Target, 2-C-methyl-D-erythritol 4-phosphate cytidylyltransferase from Flavobacteriia: MLTFIITAGGIGKRMGGLIPKQFLLLNDKPILMHTIERIHAFDTSAQLIVTLPADYLKDWTEMCEKYVFQIKHEIISGGEERFDSIKNALEKATGDWIAVHDGVRPFVSQGVLTQLLLEVKKHRAVIPVIPVKESLRLVEGESSVAVPRSHYQIVQTPQIFEAKLLKKAYEQKYAATFTDDASVVESIGARIHLVSGNEENVKITNLLDLSVATIILKNWGTKSD

Starting binder, a 63-residue minibinder: MTKEEHYAMLRELVRRVFNGELTEEEIRRQLAAILEIAKPLGIYRYEVLFKAQYALMYLEANR

Folding the sequences together gives this model.
């Protein structure tokens, strides 16, 4: 049994914290709805838990009515940090395998999802990564040095874990070194297995990202032509 | 009040937020006033917030 925790981020700082950063429209539909649809299409029987800032729960309900969004999902009020939002959602997660996914990543491929699920049964903790395409410099104060980009990978989501492992890892107190769910799990001694992600699985956070996402959506819509 | 006048008010608020001209309390008060005007026009709160976010992102991209 699989649980997806879909995070819609924390309270946005824009407009005095009154605008949720993740409530963006892509092709006249909320990005979060695109993301939920992508995940649901992979496994229609999976438990779906969506974390949202408390102030926007009513807005989300109204949006679901307006868009006639019928995919079953549970809504959990988020906490102060992303960490707290996941911790709250884990109390409701019933699956043997738990995937944590960014609500602003609508383009994870079915192939990546399939591979993640296969590998987590072998490795207990699995994440998707893509190669770094740009040259990297390590910066220390006013100095810098080139580093081999082939030793680095860009992390994506969903990140999938054995439920007991993830729940145990989230019993820790928040630490600033926790940059993703894999870092939380790794901090209690678990090894993180890597699989290849897909380039389209970008985190959409600005207007450029939206422009790219519009193109990706169009291309995916025409693949079956 | 018309939808066009509502949009103009929202656009001006976003411009002032982008330029750092307002405190958090001033933003909250002005947004609340815009939301009250939106109600009789049939504009949902989430629609106002989406438009504000998009307008702010547009200004940032064209900075």
């Amino acid at each position: 049994m699989l649980t997806f925790i879909i995070t819609a981020g924390g309270i946005g700082k824009r407009m005095g914290g009154l605008i949720p950063k993740q409530f963006l429209l892509l092709n006249d539909k909320p990005i979060l709805m695109h993301t939920i649809e992508r995940i649901h299409a992979f496994d229609t029987s999976a438990q779906l838990i969506v974390t949202l800032p408390a102030d926007y729960l009513k807005d989300w309900t109204e949006m679901c009515e307006k868009y006639v969004f019928q995919i079953k999902h549970e809504i959990i009020s988020g906490g102060e940090e992303r960490f707290d939002s996941i911790k709250n959602a884990l109390e409701k997660a019933t699956g043997d395998w738990i995937a944590v996914h960014d609500g602003v990543r609508p383009f994870v491929s079915q192939g990546v999802l399939t591979q993640l699920l296969l590998e987590v049964k072998k490795h207990r903790a699995v994440i998707p990564v893509i190669p770094v395409k740009e040259s990297l410099r390590l910066v220390e104060g006013e100095s810098s040095v080139a580093v081999p980009r082939s030793h680095y990978q860009i992390v994506q989501t969903p990140q999938i874990f054995e439920a007991k492992l993830l729940k145990k890892a989230y019993e820790q107190k928040y630490a600033a070194t926790f940059t993703d769910d894999a870092s939380v799990v790794e901090s209690i001694g678990a090894r993180i297995h890597l699989v290849s992600g897909n380039e389209e699985n970008v985190k959409i956070t600005n207007l450029l990202d939206l422009s790219v996402a519009t193109i990706i959506l169009k291309n995916w819509g025409t693949k079956s032509d | 009040m018309t939808k066009e006048e509502h949009y103009a008010m929202l656009r001006e608020l976003v411009r002032r937020v982008f330029n750092g001209e307002l405190t958090e309390e001033e933003i909250r008060r002005q947004l609340a006033a815009i939301l009250e005007i939106a109600k009789p026009l049939g504009i949902y709160r989430y629609e106002v917030l989406f438009k504000a976010q998009y307008a702010l992102m547009y200004l940032e991209a064209n900075r």

The site combined a target loop around Met15 and Leu18, a hydrophobic patch including Phe23, Leu25 and Met63, the acidic Asp55, Asp59 and Glu62, and Leu207 at one edge. The binder faced it mainly with its third helix. All structures, and all verdicts on binding, were computed rather than measured. Each candidate carried mutations in the binder and was compared with the parent, the best design up to that point.

When introduced into the starting binder, Arg45→His and Leu56→Arg greatly impaired predicted binding. Arg45 had formed a salt bridge with target Asp59, and Leu56 had rested against target Arg14. No reliable complex emerged, but the shorter, mostly neutral histidine may have lost the bridge while the new arginine met a like charge.

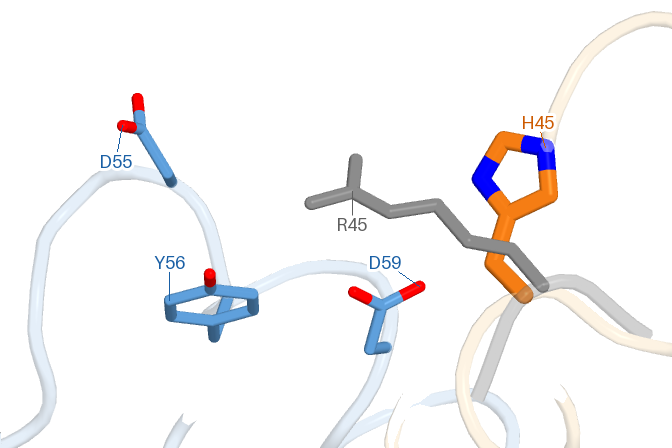
Arg45→His beside target Asp55, Tyr56 and Asp59, with the old side chain gray, the new one orange and target residues blue. Dashes in these pictures mark polar contacts in a single prediction; some don't hold up in repeat predictions, and the text doesn't count them.

Tyr44→Phe, Arg45→Phe and Phe50→Met were highly unfavorable for modelled binding, leaving the binder's placement uncertain. Tyr44 had touched target Glu62, while Phe50 had covered target Phe23, Leu24, Leu25, Pro30 and Met63. Losing either that broad ring or the charge at 45 could have been responsible.

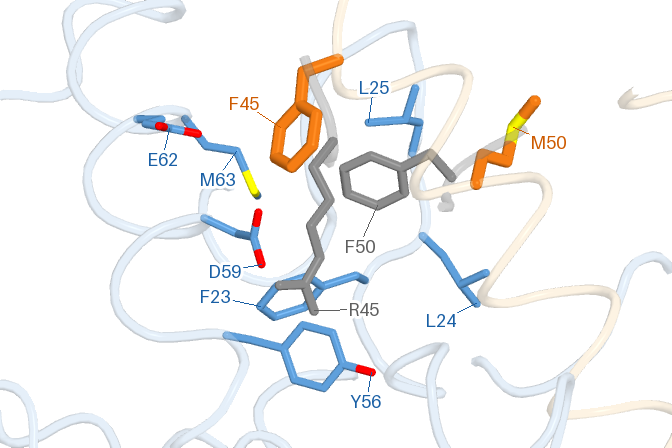
Phe50→Met and Arg45→Phe, laid onto the parent's pose, near target Phe23, Leu25, Asp59 and Met63.

Under Val14→Pro, Leu31→Ile and Leu56→Asn, the computed interface became much weaker. The original residues had met target Met15, Leu18 and Arg14, respectively. Without a dependable pose the cause stayed open, though proline, lacking a backbone NH, may have disrupted the first helix.

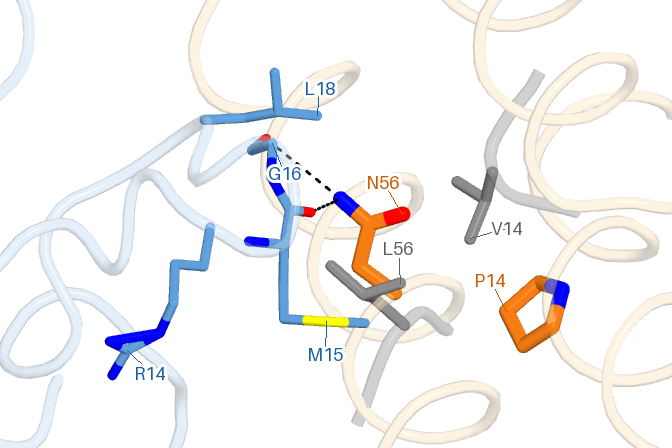
Leu56→Asn and Val14→Pro near target Arg14, Met15 and Leu18.

With Leu13→Tyr, Val17→Ile and Arg45→Tyr in place, predicted binding fell sharply, and no convincing arrangement was found. Leu13 and Val17 had both touched target Met15, so larger replacements might have crowded it. Tyrosine also could not supply the charge that Arg45 had offered target Asp59.

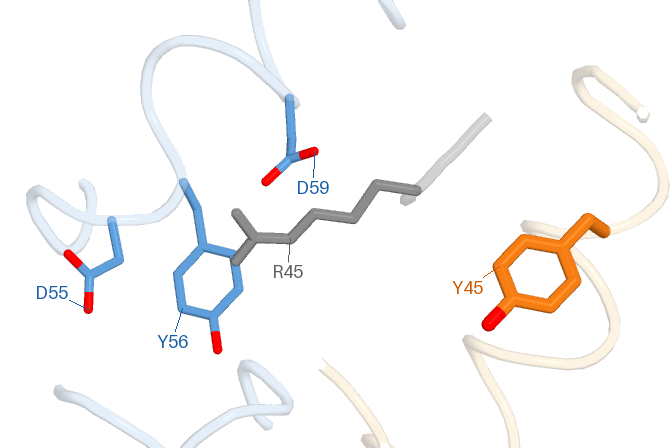
Arg45→Tyr, laid onto the parent's pose, beside target Asp55, Tyr56 and Asp59.

Leu13→Phe and Tyr44→Asn severely impaired modelled binding. They put a bulkier residue where the binder had met target Met15 and a smaller one where it had met target Glu62. The model could not place this candidate with confidence, so neither change could be singled out.

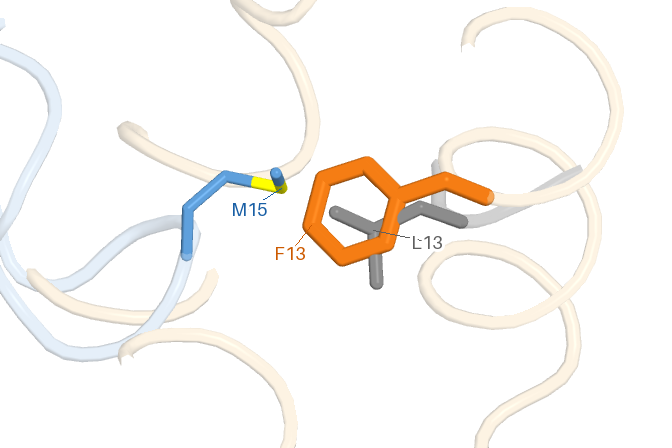
Leu13→Phe, laid onto the parent's pose, next to target Met15.

Pro40→Gly, Leu49→Trp and Ala52→Thr were favorable for predicted binding, and this candidate became the parent. Leu49 had reached only target Tyr56, whereas Trp49 spread across target Ile19, Pro20, Phe23, Tyr56 and Asp59. Neither Gly40 nor Thr52 made a steady contact, so the broad indole ring was the likeliest contributor, although it was not tested alone.

The binder also shifted. Its Arg45 gained a salt bridge to target Asp55, Phe50 reached target Tyr67, and Gln53 formed a hydrogen bond to the backbone of target Leu25. Binder Leu13 and Val17 left target Met15.

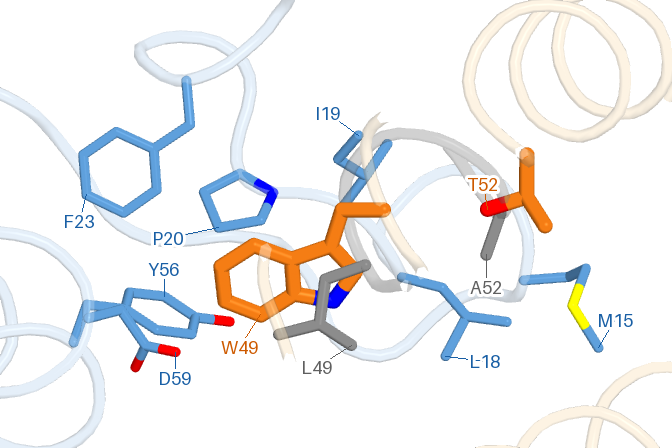
Leu49→Trp and Ala52→Thr among target Met15, Ile19, Pro20, Phe23, Tyr56 and Asp59.

Under Ile27→Phe, Phe50→Lys and Glu60→Ser, the modelled interface became weaker. Lys50 still touched target Leu25, but lost target Met63 and Tyr67 and brought its positive charge near target Lys66, probably a poor exchange. Ser60 gave up a salt bridge with target Lys21, while position 27 stayed out of steady contact.

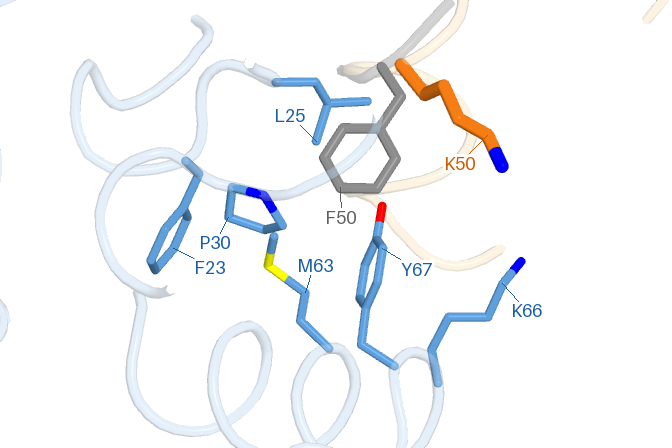
Phe50→Lys near target Leu25, Met63, Lys66 and Tyr67.

With Glu24→Ile, Phe50→Arg and Gln53→His in place, computed binding fell. Arg50 only grazed target Leu25, again suggesting that a charged chain suited this hydrophobic patch poorly. His53 kept the hydrogen bond to target Leu25 but lost target Leu24, and Ile24 made no lasting contact. Despite some new contacts elsewhere, binder Arg45 lost its bridge to target Asp55.

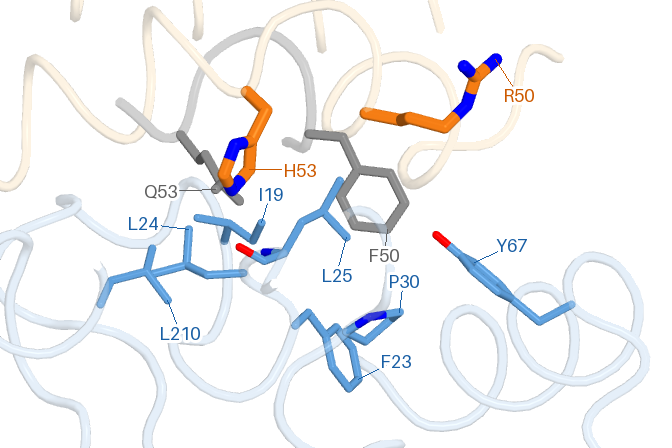
Gln53→His and Phe50→Arg near target Ile19, Leu24, Leu25 and Tyr67.

Introducing Arg28→Ile, Tyr46→Phe and Leu59→Lys greatly impaired predicted binding. Arg28 had lain against target Leu18 and Tyr46 against target Glu62, Met63 and Lys66, while Leu59 had no regular partner. The candidate had no trustworthy pose, leaving it unclear whether arginine's reach, tyrosine's hydroxyl or something else was missed.

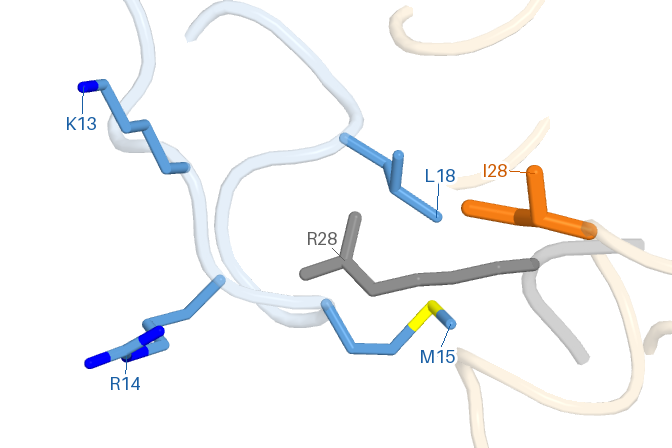
Arg28→Ile, laid onto the parent's pose, near target Arg14, Met15 and Leu18.

Arg28→Met and Tyr46→Arg were also strongly unfavorable for modelled binding, again with no clear placement. Arginine at 46 removed a ring from beside target Met63 and might have been repelled by target Lys66. Because positions 28 and 46 had changed together both times, their effects could not be separated.

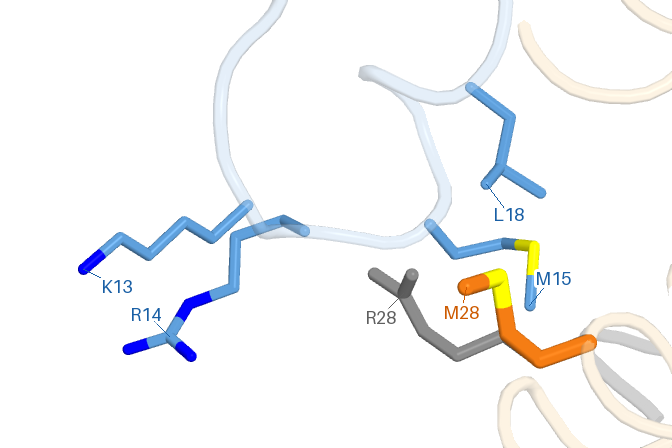
Arg28→Met, laid onto the parent's pose, near target Arg14, Met15 and Leu18.

Under Leu13→Phe and Tyr44→Lys, the predicted interface became neither appreciably stronger nor weaker, and the parent was retained. Lys44 kept the contact with target Glu62 and added a salt bridge, perhaps offsetting the lost ring. Position 13 no longer met the target in this pose, which may explain why phenylalanine was now tolerated.

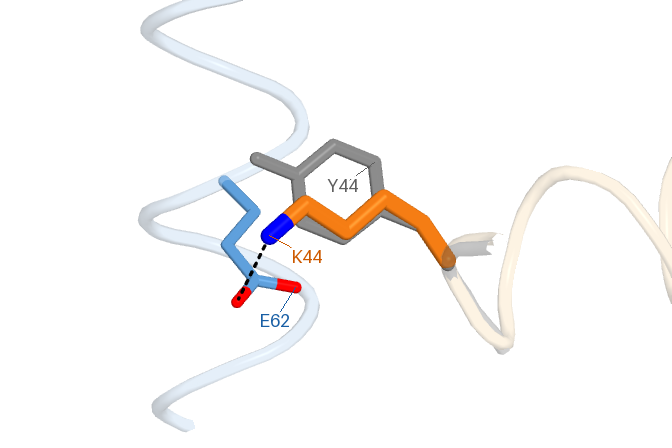
Tyr44→Lys beside target Glu62.

With Ile27→Leu, Tyr44→Leu and Arg45→Met in place, modelled binding fell steeply. Leu27 made no steady contact, and Leu44 lay against target Lys58 and Glu62. Met45 formed a backbone hydrogen bond to target Asp59 but could not preserve arginine's salt bridges to that residue and target Asp55. Leaving those acids without their positive partner was the most plausible cost.

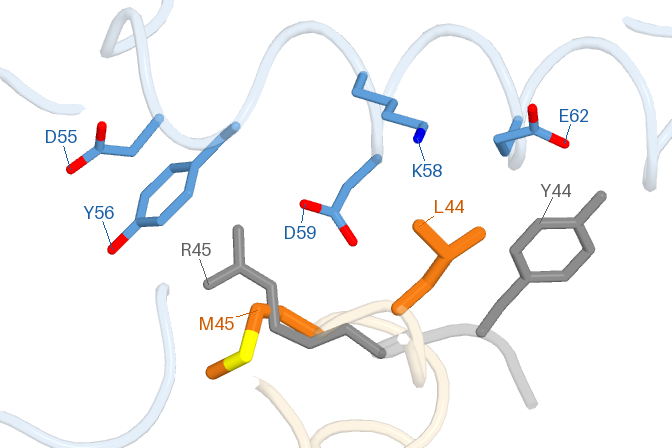
Arg45→Met and Tyr44→Leu near target Asp55, Lys58, Asp59 and Glu62.

Ile27→Thr and Leu35→Phe improved predicted binding and were carried forward. Thr27 merely brushed target Leu18, and Phe35 had no consistent partner, so the benefit was probably indirect. The binder repositioned, bringing its Thr52 against target Leu18 and Ile19 and its Tyr54 against target Leu25, while its Met57 left target Leu24 and Asn206.

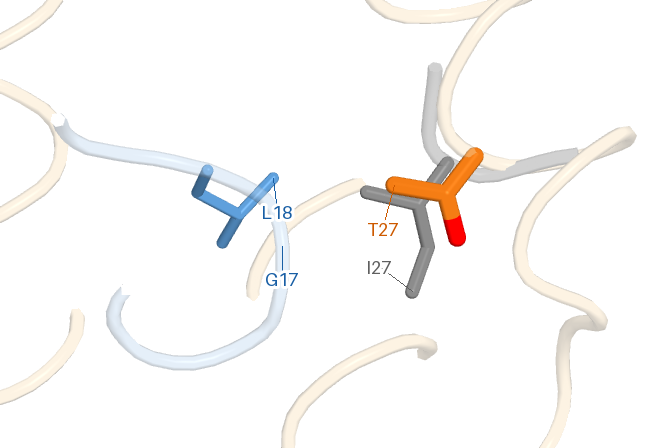
Ile27→Thr near target Gly17 and Leu18, with the old binder laid onto the new pose.

His6→Phe and Met57→Glu were favorable for computed binding, giving a new parent. Position 6 remained off the interface, and Glu57 touched target Leu207 as methionine had, so direct contacts did not explain the gain. Elsewhere, binder Arg45 settled against target Asp59, and Phe50 extended to target Pro30 and Lys66.

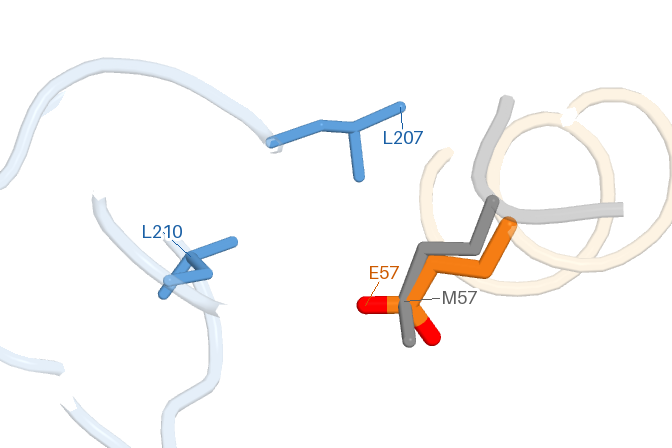
Met57→Glu beside target Leu207 and Leu210.

Under Gln53→Arg and Leu56→Gln, the modelled interface became far weaker. Gln53 had nestled among target Ile19, Leu24 and Leu25, hydrogen-bonding to the backbone of the last. Arg53, perhaps too long for that space, met target Leu207 instead. The polar Gln56 also lost leucine's hydrophobic contact with target Met15.

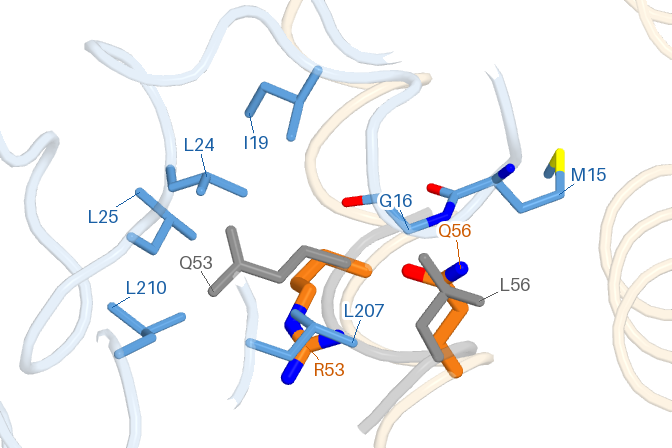
Gln53→Arg and Leu56→Gln near target Met15, Ile19, Leu24, Leu25 and Leu207.

With Trp49→Arg and Phe50→Val in place, predicted binding dropped heavily. Arg49 kept target Pro20 and gained a salt bridge to target Asp59 and a hydrogen bond to the backbone of target Leu18, but lost target Ile19, Phe23 and Tyr56. Val50 retained only target Leu25, and binder Arg45 lost its bonds to target Asp55. The new polar links apparently could not make up for these losses.

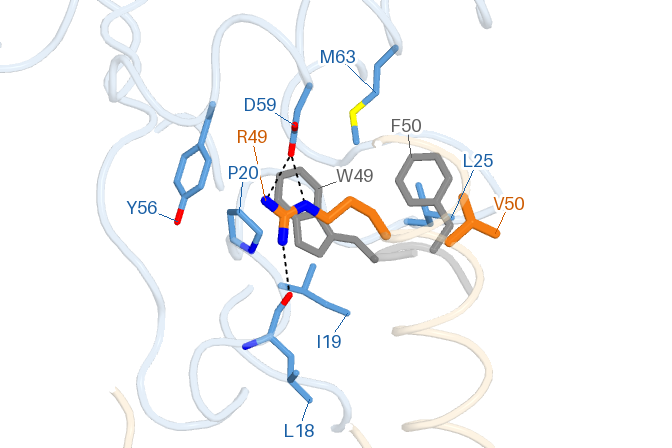
Trp49→Arg and Phe50→Val near target Leu18, Pro20, Leu25, Tyr56, Asp59 and Met63.

The best design overall carried His6→Phe, Ile27→Thr, Leu35→Phe, Pro40→Gly, Leu49→Trp, Ala52→Thr and Met57→Glu. It was predicted to bind far better than the starting binder, through a confidently modelled interface.

Final binder: MTKEEFYAMLRELVRRVFNGELTEEETRRQLAAIFEIAKGLGIYRYEVWFKTQYALEYLEANR

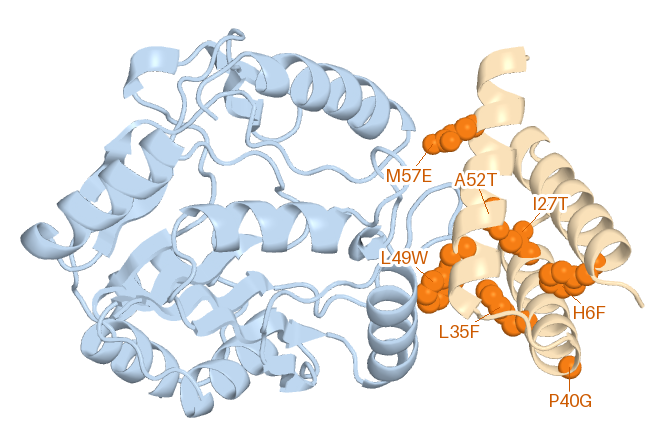
The final complex, with the target pale blue, the binder pale orange and side chains that differ from the start as orange spheres.

Although mutations were always tested in groups, the predictions favored an aromatic center on the binder's third helix: Trp49 over target Ile19, Pro20, Phe23 and Tyr56, and Phe50 over target Leu25, Pro30, Met63 and Tyr67. Beside it, they favored binder Arg45 paired with target Asp55 and Asp59, Tyr46 along target Glu62, Met63 and Lys66, and Gln53 bonded to the backbone of target Leu25. At the margins, binder Leu56 offered a hydrophobic surface to target Met15, Tyr54 hydrogen-bonded to target Asp28, and position 44 accepted tyrosine or lysine opposite target Glu62.

The computed results argued against removing the charge at binder position 45, placing charged or smaller side chains at 49 and 50, putting arginine at 53, or making 56 polar. They also called for caution in replacing binder Arg28 and Tyr46. An added salt bridge did not guarantee better predicted binding, and the favored designs kept broad aromatic contact with the target's hydrophobic patch.